Substitutions in a helical minibinder for large ribosomal subunit protein mL53

The target is large ribosomal subunit protein mL53 from Saccharomycetales, possibly a single domain of it.

Target sequence: MITKYFTSAIVRMPPAGHAAKLARVFLAQIPPRQRTDIDVQFKLLNPTETAVPEIKVKFKDGTLLDVDPLTTSTREMVETFDRHSRKLQVEDALKE

Starting binder sequence: MNEKLIKKNIKNFNSFAKNALKIYEELAKSPGLSKKYIEEVIEHIEDIIKLMQGFIREVIKDDPEAKKEQEEFVKRLKEIIEKLKKLLQ

A model of the two together, with the target as the first chain:
Amino acid sequence: MITKYFTSAIVRMPPAGHAAKLARVFLAQIPPRQRTDIDVQFKLLNPTETAVPEIKVKFKDGTLLDVDPLTTSTREMVETFDRHSRKLQVEDALKE
Amino acid sequence: MNEKLIKKNIKNFNSFAKNALKIYEELAKSPGLSKKYIEEVIEHIEDIIKLMQGFIREVIKDDPEAKKEQEEFVKRLKEIIEKLKKLLQ
Repeated sequence: MITKYFTSAIVRMPPAGHAAKLARVFLAQIPPRQRTDIDVQFKLLNPTETAVPEIKVKFKDGTLLDVDPLTTSTREMVETFDRHSRKLQVEDALKE
Repeated sequence: MNEKLIKKNIKNFNSFAKNALKIYEELAKSPGLSKKYIEEVIEHIEDIIKLMQGFIREVIKDDPEAKKEQEEFVKRLKEIIEKLKKLLQ
């Protein structure tokens, strides 16, 4: 997962299940060097809460992208964020 | 180094820690949880501990108060894992 262009991330995860696992995979794929460059907010949802799980990313260009952690696979999540990161990577290369 | 963002991330992590301890402690007291659900919760807590230990090592090693708070959080999560493991017996 390309995280160089992330400015913030919001992760809301339940205590168990697929969405919890996807949220942990997302957090684990942020390289240690980039953890201090990204505003990462995460919360464990109480099983009785009406709030839904969420993985949302804000990019350096202001774009907001999210995935539905209840239905999204790891591959789909990575592809969704990487598609926009690659766009920004190309734009950076053209500015040189 | 973005010191303002590092302090914000430490604050966000501490808020998460308080939230998670409350929820996992209540789950450990809950009757009628299936063994499969308890096993999944233990796996999730173990992965959270690994994320926290990486965060302590790489990000907050130069802030001894924040480091102690995060180490206490990890200790309490490990205690919750032991309580959950007893429910599997």

Every structure and every effect on binding described here was computed by a prediction model; none was measured in a laboratory.

The complex between the target and the alanine 20 to lysine mutant was predicted to be far weaker than that of the current lead, the starting design, which stayed in place. Ala20, on the binder's first helix, had only grazed the target's Leu44. With Lys20 the model could not settle on a reliable placement of the binder. A long, charged side chain probably does not suit a spot that had held a small one beside a nonpolar leucine.

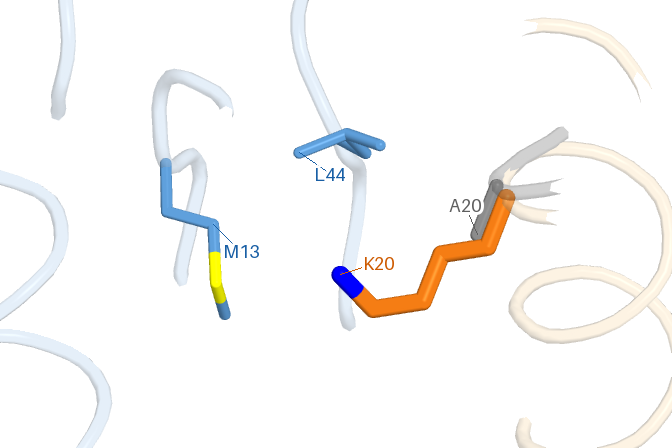
Alanine 20 to lysine in close-up, with the old side chain gray, the new one orange, and the target's Met13 and Leu44 blue. The close-ups each come from a single predicted structure, whose polar contacts are dashed; the discussion ignores those that don't recur across predictions.

Following asparagine 9 to valine, the binder was predicted to bind the target about as tightly as the current lead, which was kept. Asn9, on helix 1, had hydrogen bonded to the target's backbone at Arg35, Ile38 and Val40. Val9 lost all three bonds and made only light contact with the stretch from Ile38 to Gln41. New hydrogen bonds from the binder's Tyr24 to the backbone of the target's Pro15, and from the backbone of its Gly54 to the target's Arg35, may have offset the loss.

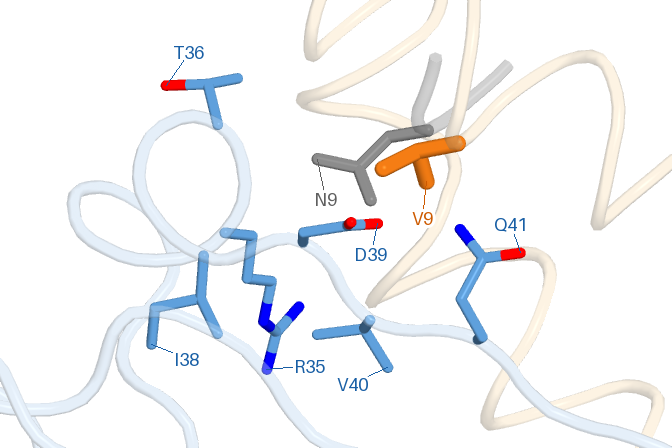
Asparagine 9 to valine, beside the target's Arg35, Thr36, Ile38, Asp39, Val40 and Gln41.

In terms of binding the target, tyrosine 24 to phenylalanine presumably made the binder superior to the current lead, and it was carried forward. Tyr24, on helix 1, had packed against the target's Pro15 and Leu44; Phe24 kept only Leu44. Nearby, the binder's Val41 now packed on Pro15, and its His44 hydrogen bonded to the backbone of the target's Pro14. The tyrosine's hydroxyl had made no hydrogen bond to the target, so a purely nonpolar ring may simply suit this greasy patch better.

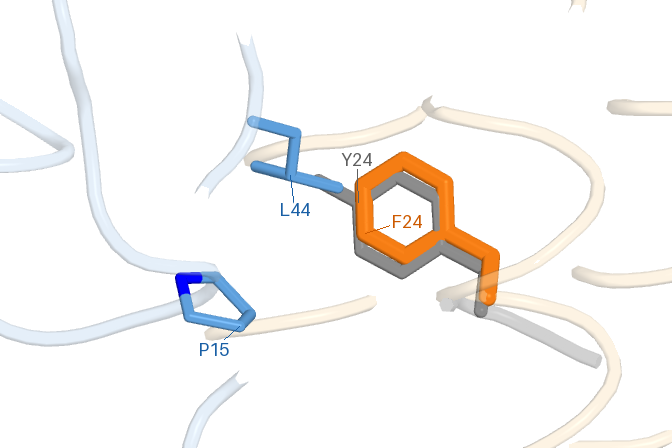
Tyrosine 24 to phenylalanine, beside the target's Pro15 and Leu44.

From what the model said, leucine 5 to lysine likely had almost no effect on binding, and the lead did not change. Leu5, near the start of helix 1, had packed on the target's Thr36, Asp37, Ile38 and Asp39, whereas Lys5 touched only Thr36. The binder's Met1, Phe13 and Glu40 each picked up a contact, while Asn9 lost its bond to the backbone of Val40. Lysine's positive charge is at least compatible with the two nearby aspartates, which may have softened the lost packing.

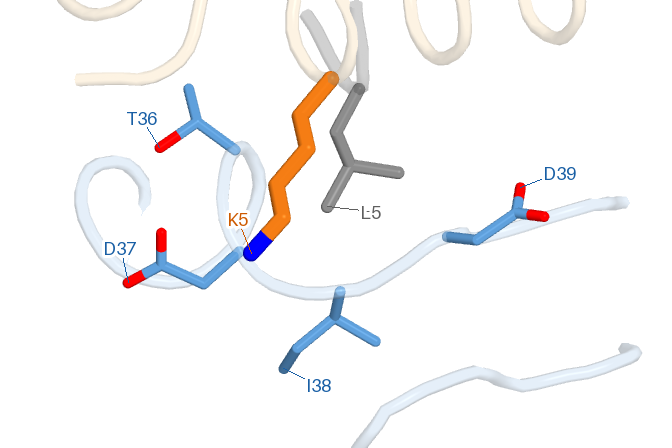
Leucine 5 to lysine, beside the target's Thr36, Asp37, Ile38 and Asp39.

Relative to the current lead, isoleucine 80 to leucine was predicted to bind better, and it became the new lead. Residue 80 lies on helix 3 and had no steady contact with the target before or after. The changes appeared elsewhere: the binder's Phe24 regained packing on the target's Pro15, and its His44 now hydrogen bonded to Arg24 but gave up its bond to the backbone of Pro14. The contacts do not explain how a substitution so far from the interface helped in the model.

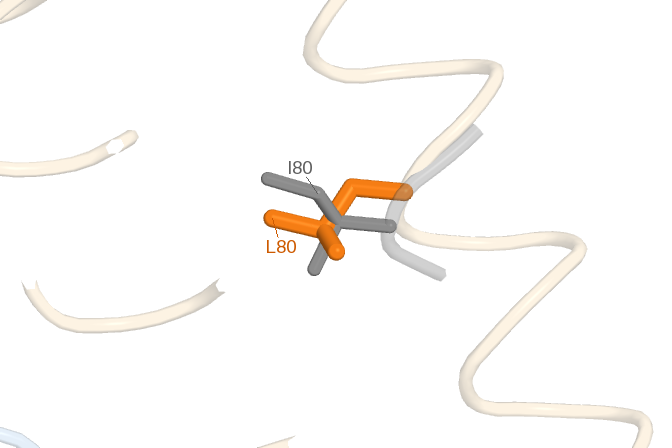
Isoleucine 80 to leucine on helix 3, with no target residue close enough to be drawn.

The complex formed by the histidine 44 to leucine mutant was predicted to be less tight than that of the current lead, so the substitution was dropped. His44, on helix 2, packed on the target's Met13, Pro15 and Arg24, and hydrogen bonded to Arg24 and to the backbone of Pro15. Leu44 in the binder kept the packing on Pro15 and Arg24 but neither bond. A nonpolar side chain cannot replace those bonds, which may be part of the cost.

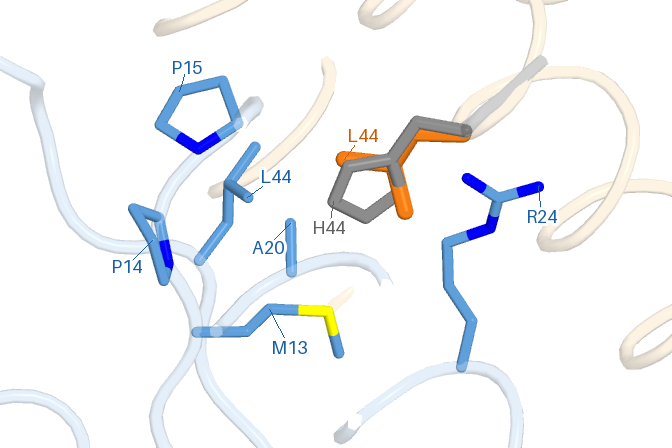
Histidine 44 to leucine, beside the target's Met13, Pro14, Pro15, Ala20, Arg24 and Leu44.

Following histidine 44 to alanine, in the same lead, the binder was predicted to bind about as tightly as before, and the lead stood. Ala44 kept only packing on the target's Arg24, so it too lost both hydrogen bonds; their loss alone therefore does not account for the leucine result. Here the binder's Glu58 gained a salt bridge with the target's Arg33, and its Asn12 exchanged old hydrogen bonds for new ones, which may have compensated.

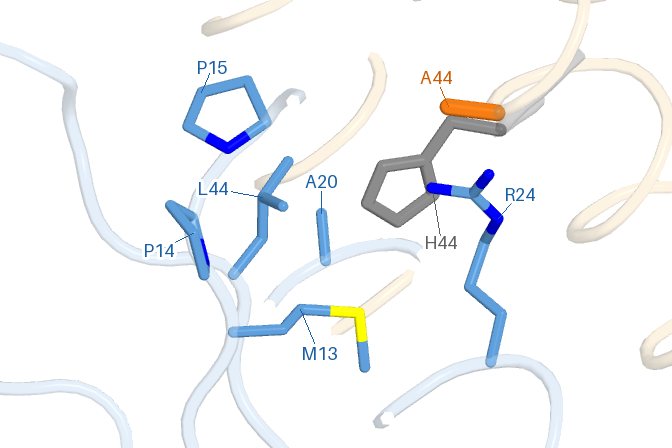
Histidine 44 to alanine, beside the target's Met13, Pro14, Pro15, Ala20, Arg24 and Leu44.

In terms of binding the target, isoleucine 23 to leucine presumably made the binder inferior to the current lead, which was retained. Ile23, on helix 1, packed on the target's Leu44, Leu45 and Asn46; Leu23 shifted to Pro15, Leu44 and Pro47. The binder's Asn19 also lost its hydrogen bond to the backbone of Leu44. The two side chains are equally greasy and similar in size, so the difference probably lies in shape.

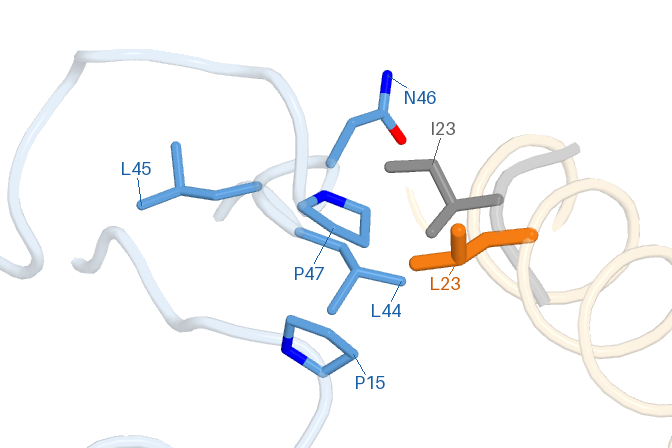
Isoleucine 23 to leucine, beside the target's Pro15, Leu44, Leu45, Asn46 and Pro47.

From what the model said, asparagine 9 to leucine likely diminished binding severely, and it was not kept. Leu9 packed on the target's Asp39 and Val40 but lost the three hydrogen bonds to the backbone of Arg35, Ile38 and Val40. In an earlier lead, valine had lost the same bonds at little predicted cost, so leucine's greater bulk may be what this position could not absorb.

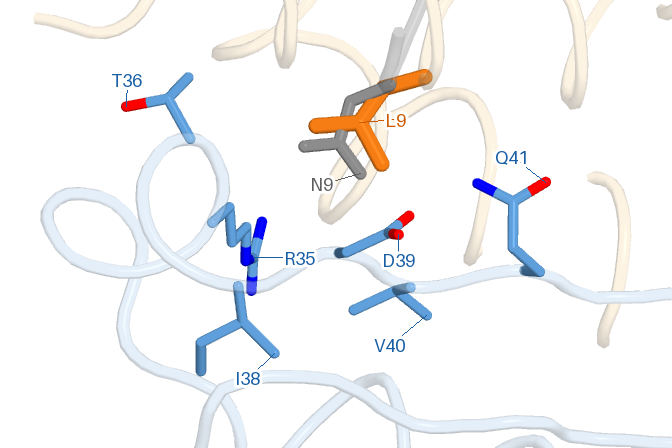
Asparagine 9 to leucine, beside the target's Arg35, Thr36, Ile38, Asp39, Val40 and Gln41.

Relative to the current lead, aspartate 47 to leucine was predicted to bind far worse, and the lead was unchanged. Asp47, on helix 2, formed a salt bridge with the target's Arg24 while packing against it. Leu47 kept the packing but, having no charge, could not keep the salt bridge. That loss is the likeliest reason, though the binder's Phe24 and His44 also each lost a contact at Pro15.

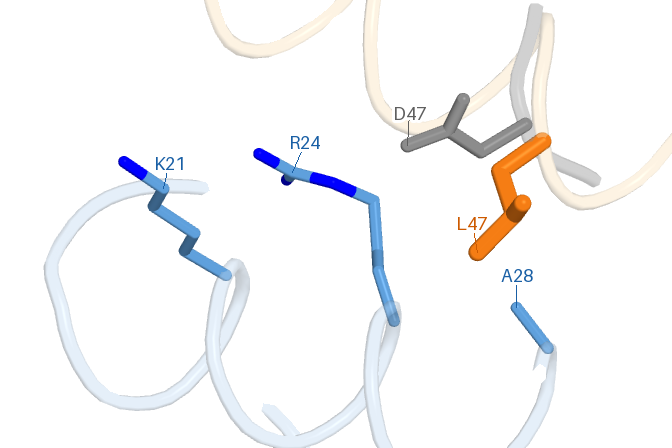
Aspartate 47 to leucine, beside the target's Lys21, Arg24 and Ala28.

The complex between the target and the leucine 5 to methionine mutant was predicted to be tighter than that of the current lead, and the substitution was carried forward. Met5 packed on the same four target residues as Leu5: Thr36, Asp37, Ile38 and Asp39. The binder's Asn12, Phe55 and Val59 gained packing on Val40, Arg35 and Pro32 respectively. Methionine's longer, flexible, nonpolar chain may settle slightly better here.

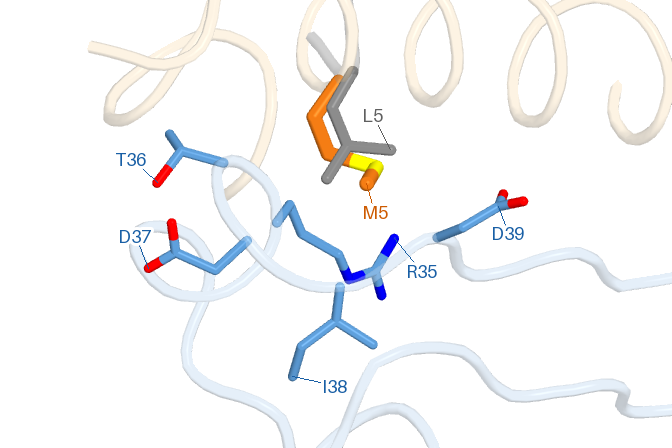
Leucine 5 to methionine, beside the target's Arg35, Thr36, Asp37, Ile38 and Asp39.

Following glutamate 25 to alanine, the binder was predicted to bind about as tightly as the current lead, which remained. Residue 25, on helix 1, had no steady contact with the target in either form. The only change was that the binder's Leu27 lost its packing on the target's Pro47. With nothing to hold at position 25, losing the charge probably mattered little.

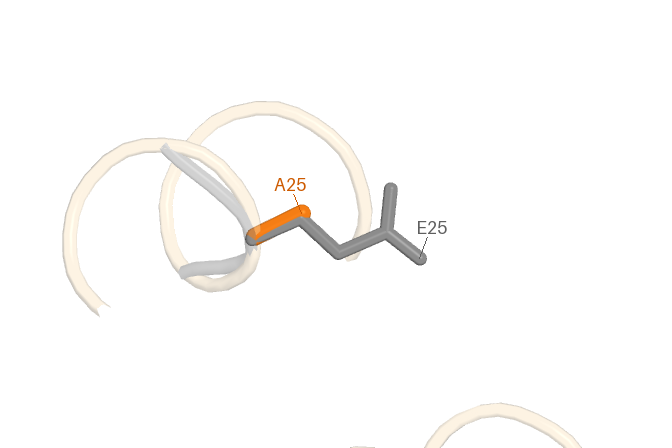
Glutamate 25 to alanine on helix 1, with no target residue close enough to be drawn.

In terms of binding the target, phenylalanine 13 to aspartate presumably left the binder on par with the current lead, which was kept. Phe13, on helix 1, packed on the target's Phe42; Asp13 instead formed a salt bridge with Arg35. Trading an aromatic contact for a charged one appears to have come out roughly even.

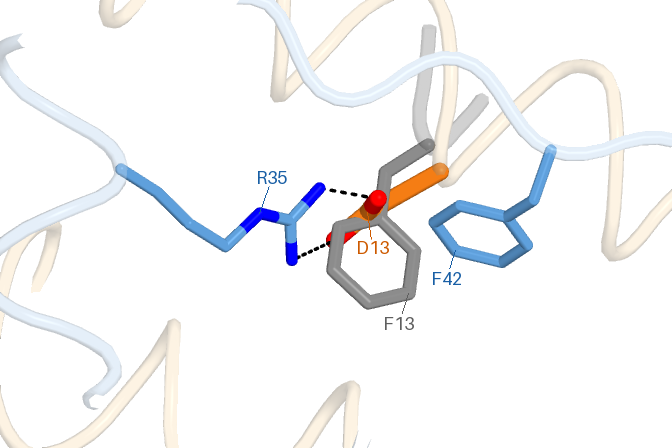
Phenylalanine 13 to aspartate, beside the target's Arg35 and Phe42.

From what the model said, histidine 44 to alanine, now tried with Met5 in place, likely diminished binding, and the lead stood. As before, Ala44 kept only its packing on the target's Arg24. This time the binder's Glu40 also lost its hydrogen bond to the backbone of Gly17, and its Phe55 lost packing on Arg35. The new contacts that accompanied the earlier attempt did not appear, which may be why the same substitution fared differently.

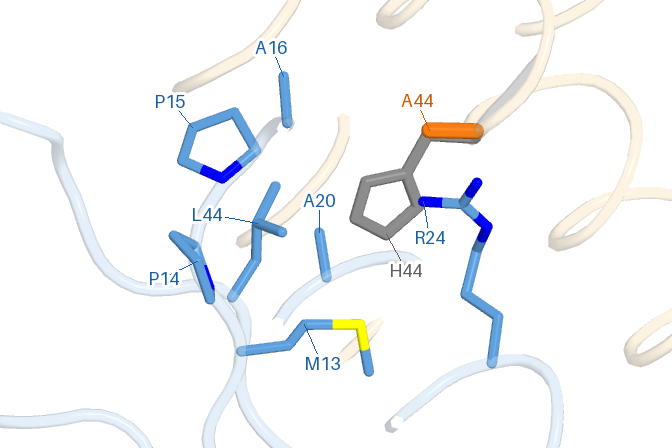
Histidine 44 to alanine in the Met5 background, beside the target's Met13, Pro14, Pro15, Ala16, Ala20, Arg24 and Leu44.

Relative to the current lead, glutamate 71 to serine was predicted to bind about the same, and it was not adopted. Residue 71, on helix 3, had no steady contact with the target in either form, and no contact elsewhere changed, which fits the flat result.

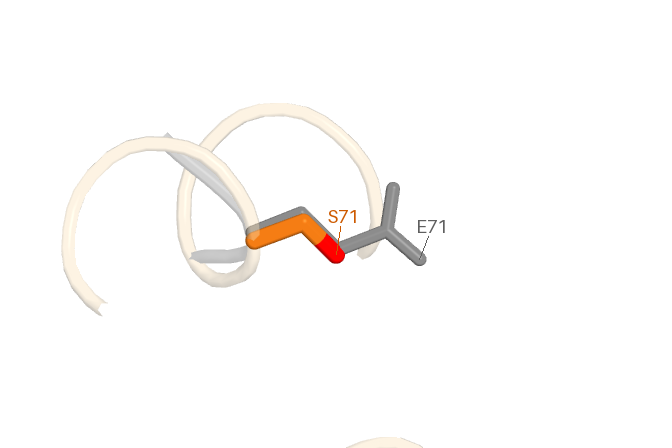
Glutamate 71 to serine on helix 3, with no target residue close enough to be drawn.

The complex formed by the glutamate 58 to valine mutant was predicted to be weaker than that of the current lead, which was retained. Glu58, on helix 2, packed on the target's Pro32; Val58 packed on both Pro32 and Arg33. Even so, the binder's Phe24, Leu27 and Phe55 each lost a contact. Removing a negative charge close to the target's arginines may have cost more than the added packing returned.

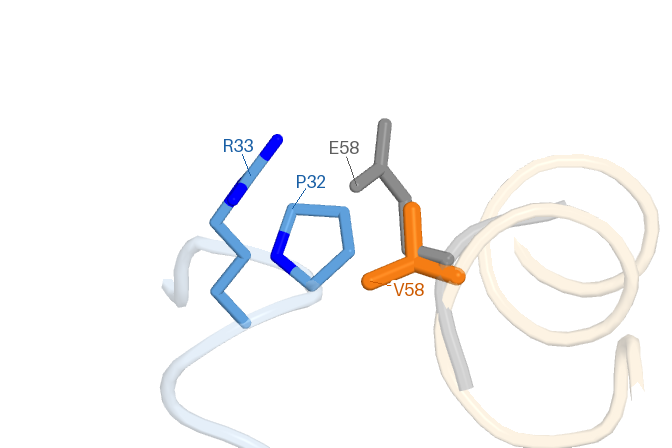
Glutamate 58 to valine, beside the target's Pro32 and Arg33.

Following leucine 87 to lysine, the binder was predicted to bind the target less tightly than the current lead, so the substitution was dropped. Residue 87, on helix 3, had no steady contact with the target in either form. The binder's Phe24 and Leu27 lost packing on Pro15 and Pro47, while its Val59 gained Thr36. A charge may disturb the binder's own packing here, but the contacts do not settle it.

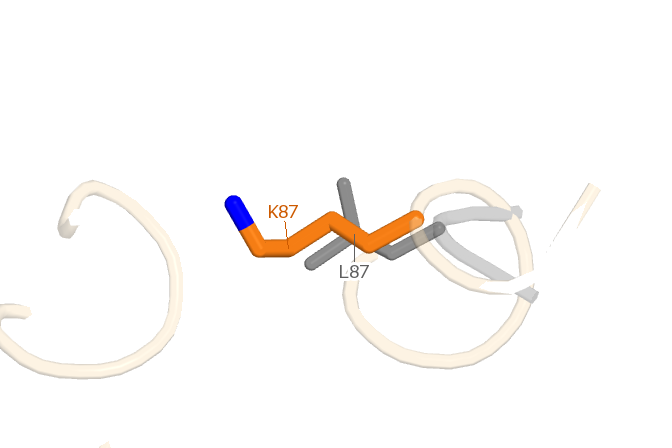
Leucine 87 to lysine on helix 3, with no target residue close enough to be drawn.

The best design was therefore the starting binder with Phe24, Leu80 and Met5, predicted to bind far better than the start.

Final binder sequence: MNEKMIKKNIKNFNSFAKNALKIFEELAKSPGLSKKYIEEVIEHIEDIIKLMQGFIREVIKDDPEAKKEQEEFVKRLKELIEKLKKLLQ

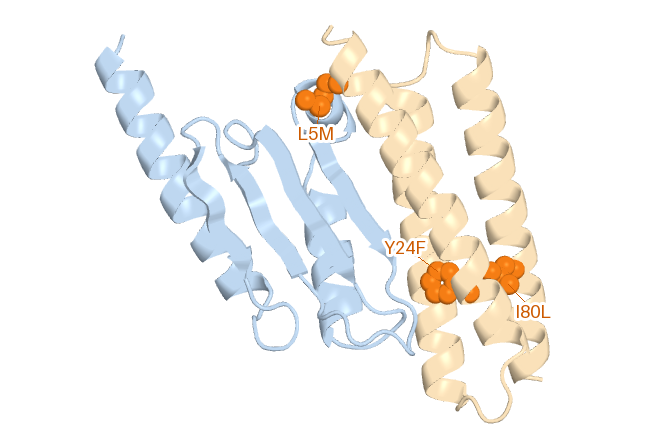
The whole final complex, with the target pale blue, the binder pale orange, and the side chains that differ from the start as orange spheres.

What the predictions favor for this target is a first helix laid along its strand from Asp39 to Leu44, with a second helix reaching Arg24 and the Pro32 to Arg35 stretch. On the first helix, position 5 favors a flexible nonpolar side chain, methionine over leucine, although lysine matched leucine in an earlier lead. Position 9 suits asparagine; valine was tolerated, but leucine should be avoided. Position 13 accepted either an aromatic ring against Phe42 or an acid against Arg35. Position 20 should stay small, with lysine avoided, while position 23 favors isoleucine over leucine and position 24 phenylalanine over tyrosine. The binder's Phe16, Asn12 and Asn19 also make extensive contacts there, but they were never varied.

On the second helix, an acid at position 47 to pair with Arg24 looks most important, and leucine there should be avoided. Glutamate is favored over valine at position 58. Histidine is the safest choice at 44: leucine was predicted to be worse, and alanine came out even once and worse once. Away from the interface, positions 25 and 71 seem free to change, whereas on the third helix leucine is favored over isoleucine at 80 and over lysine at 87, for reasons the contacts leave open.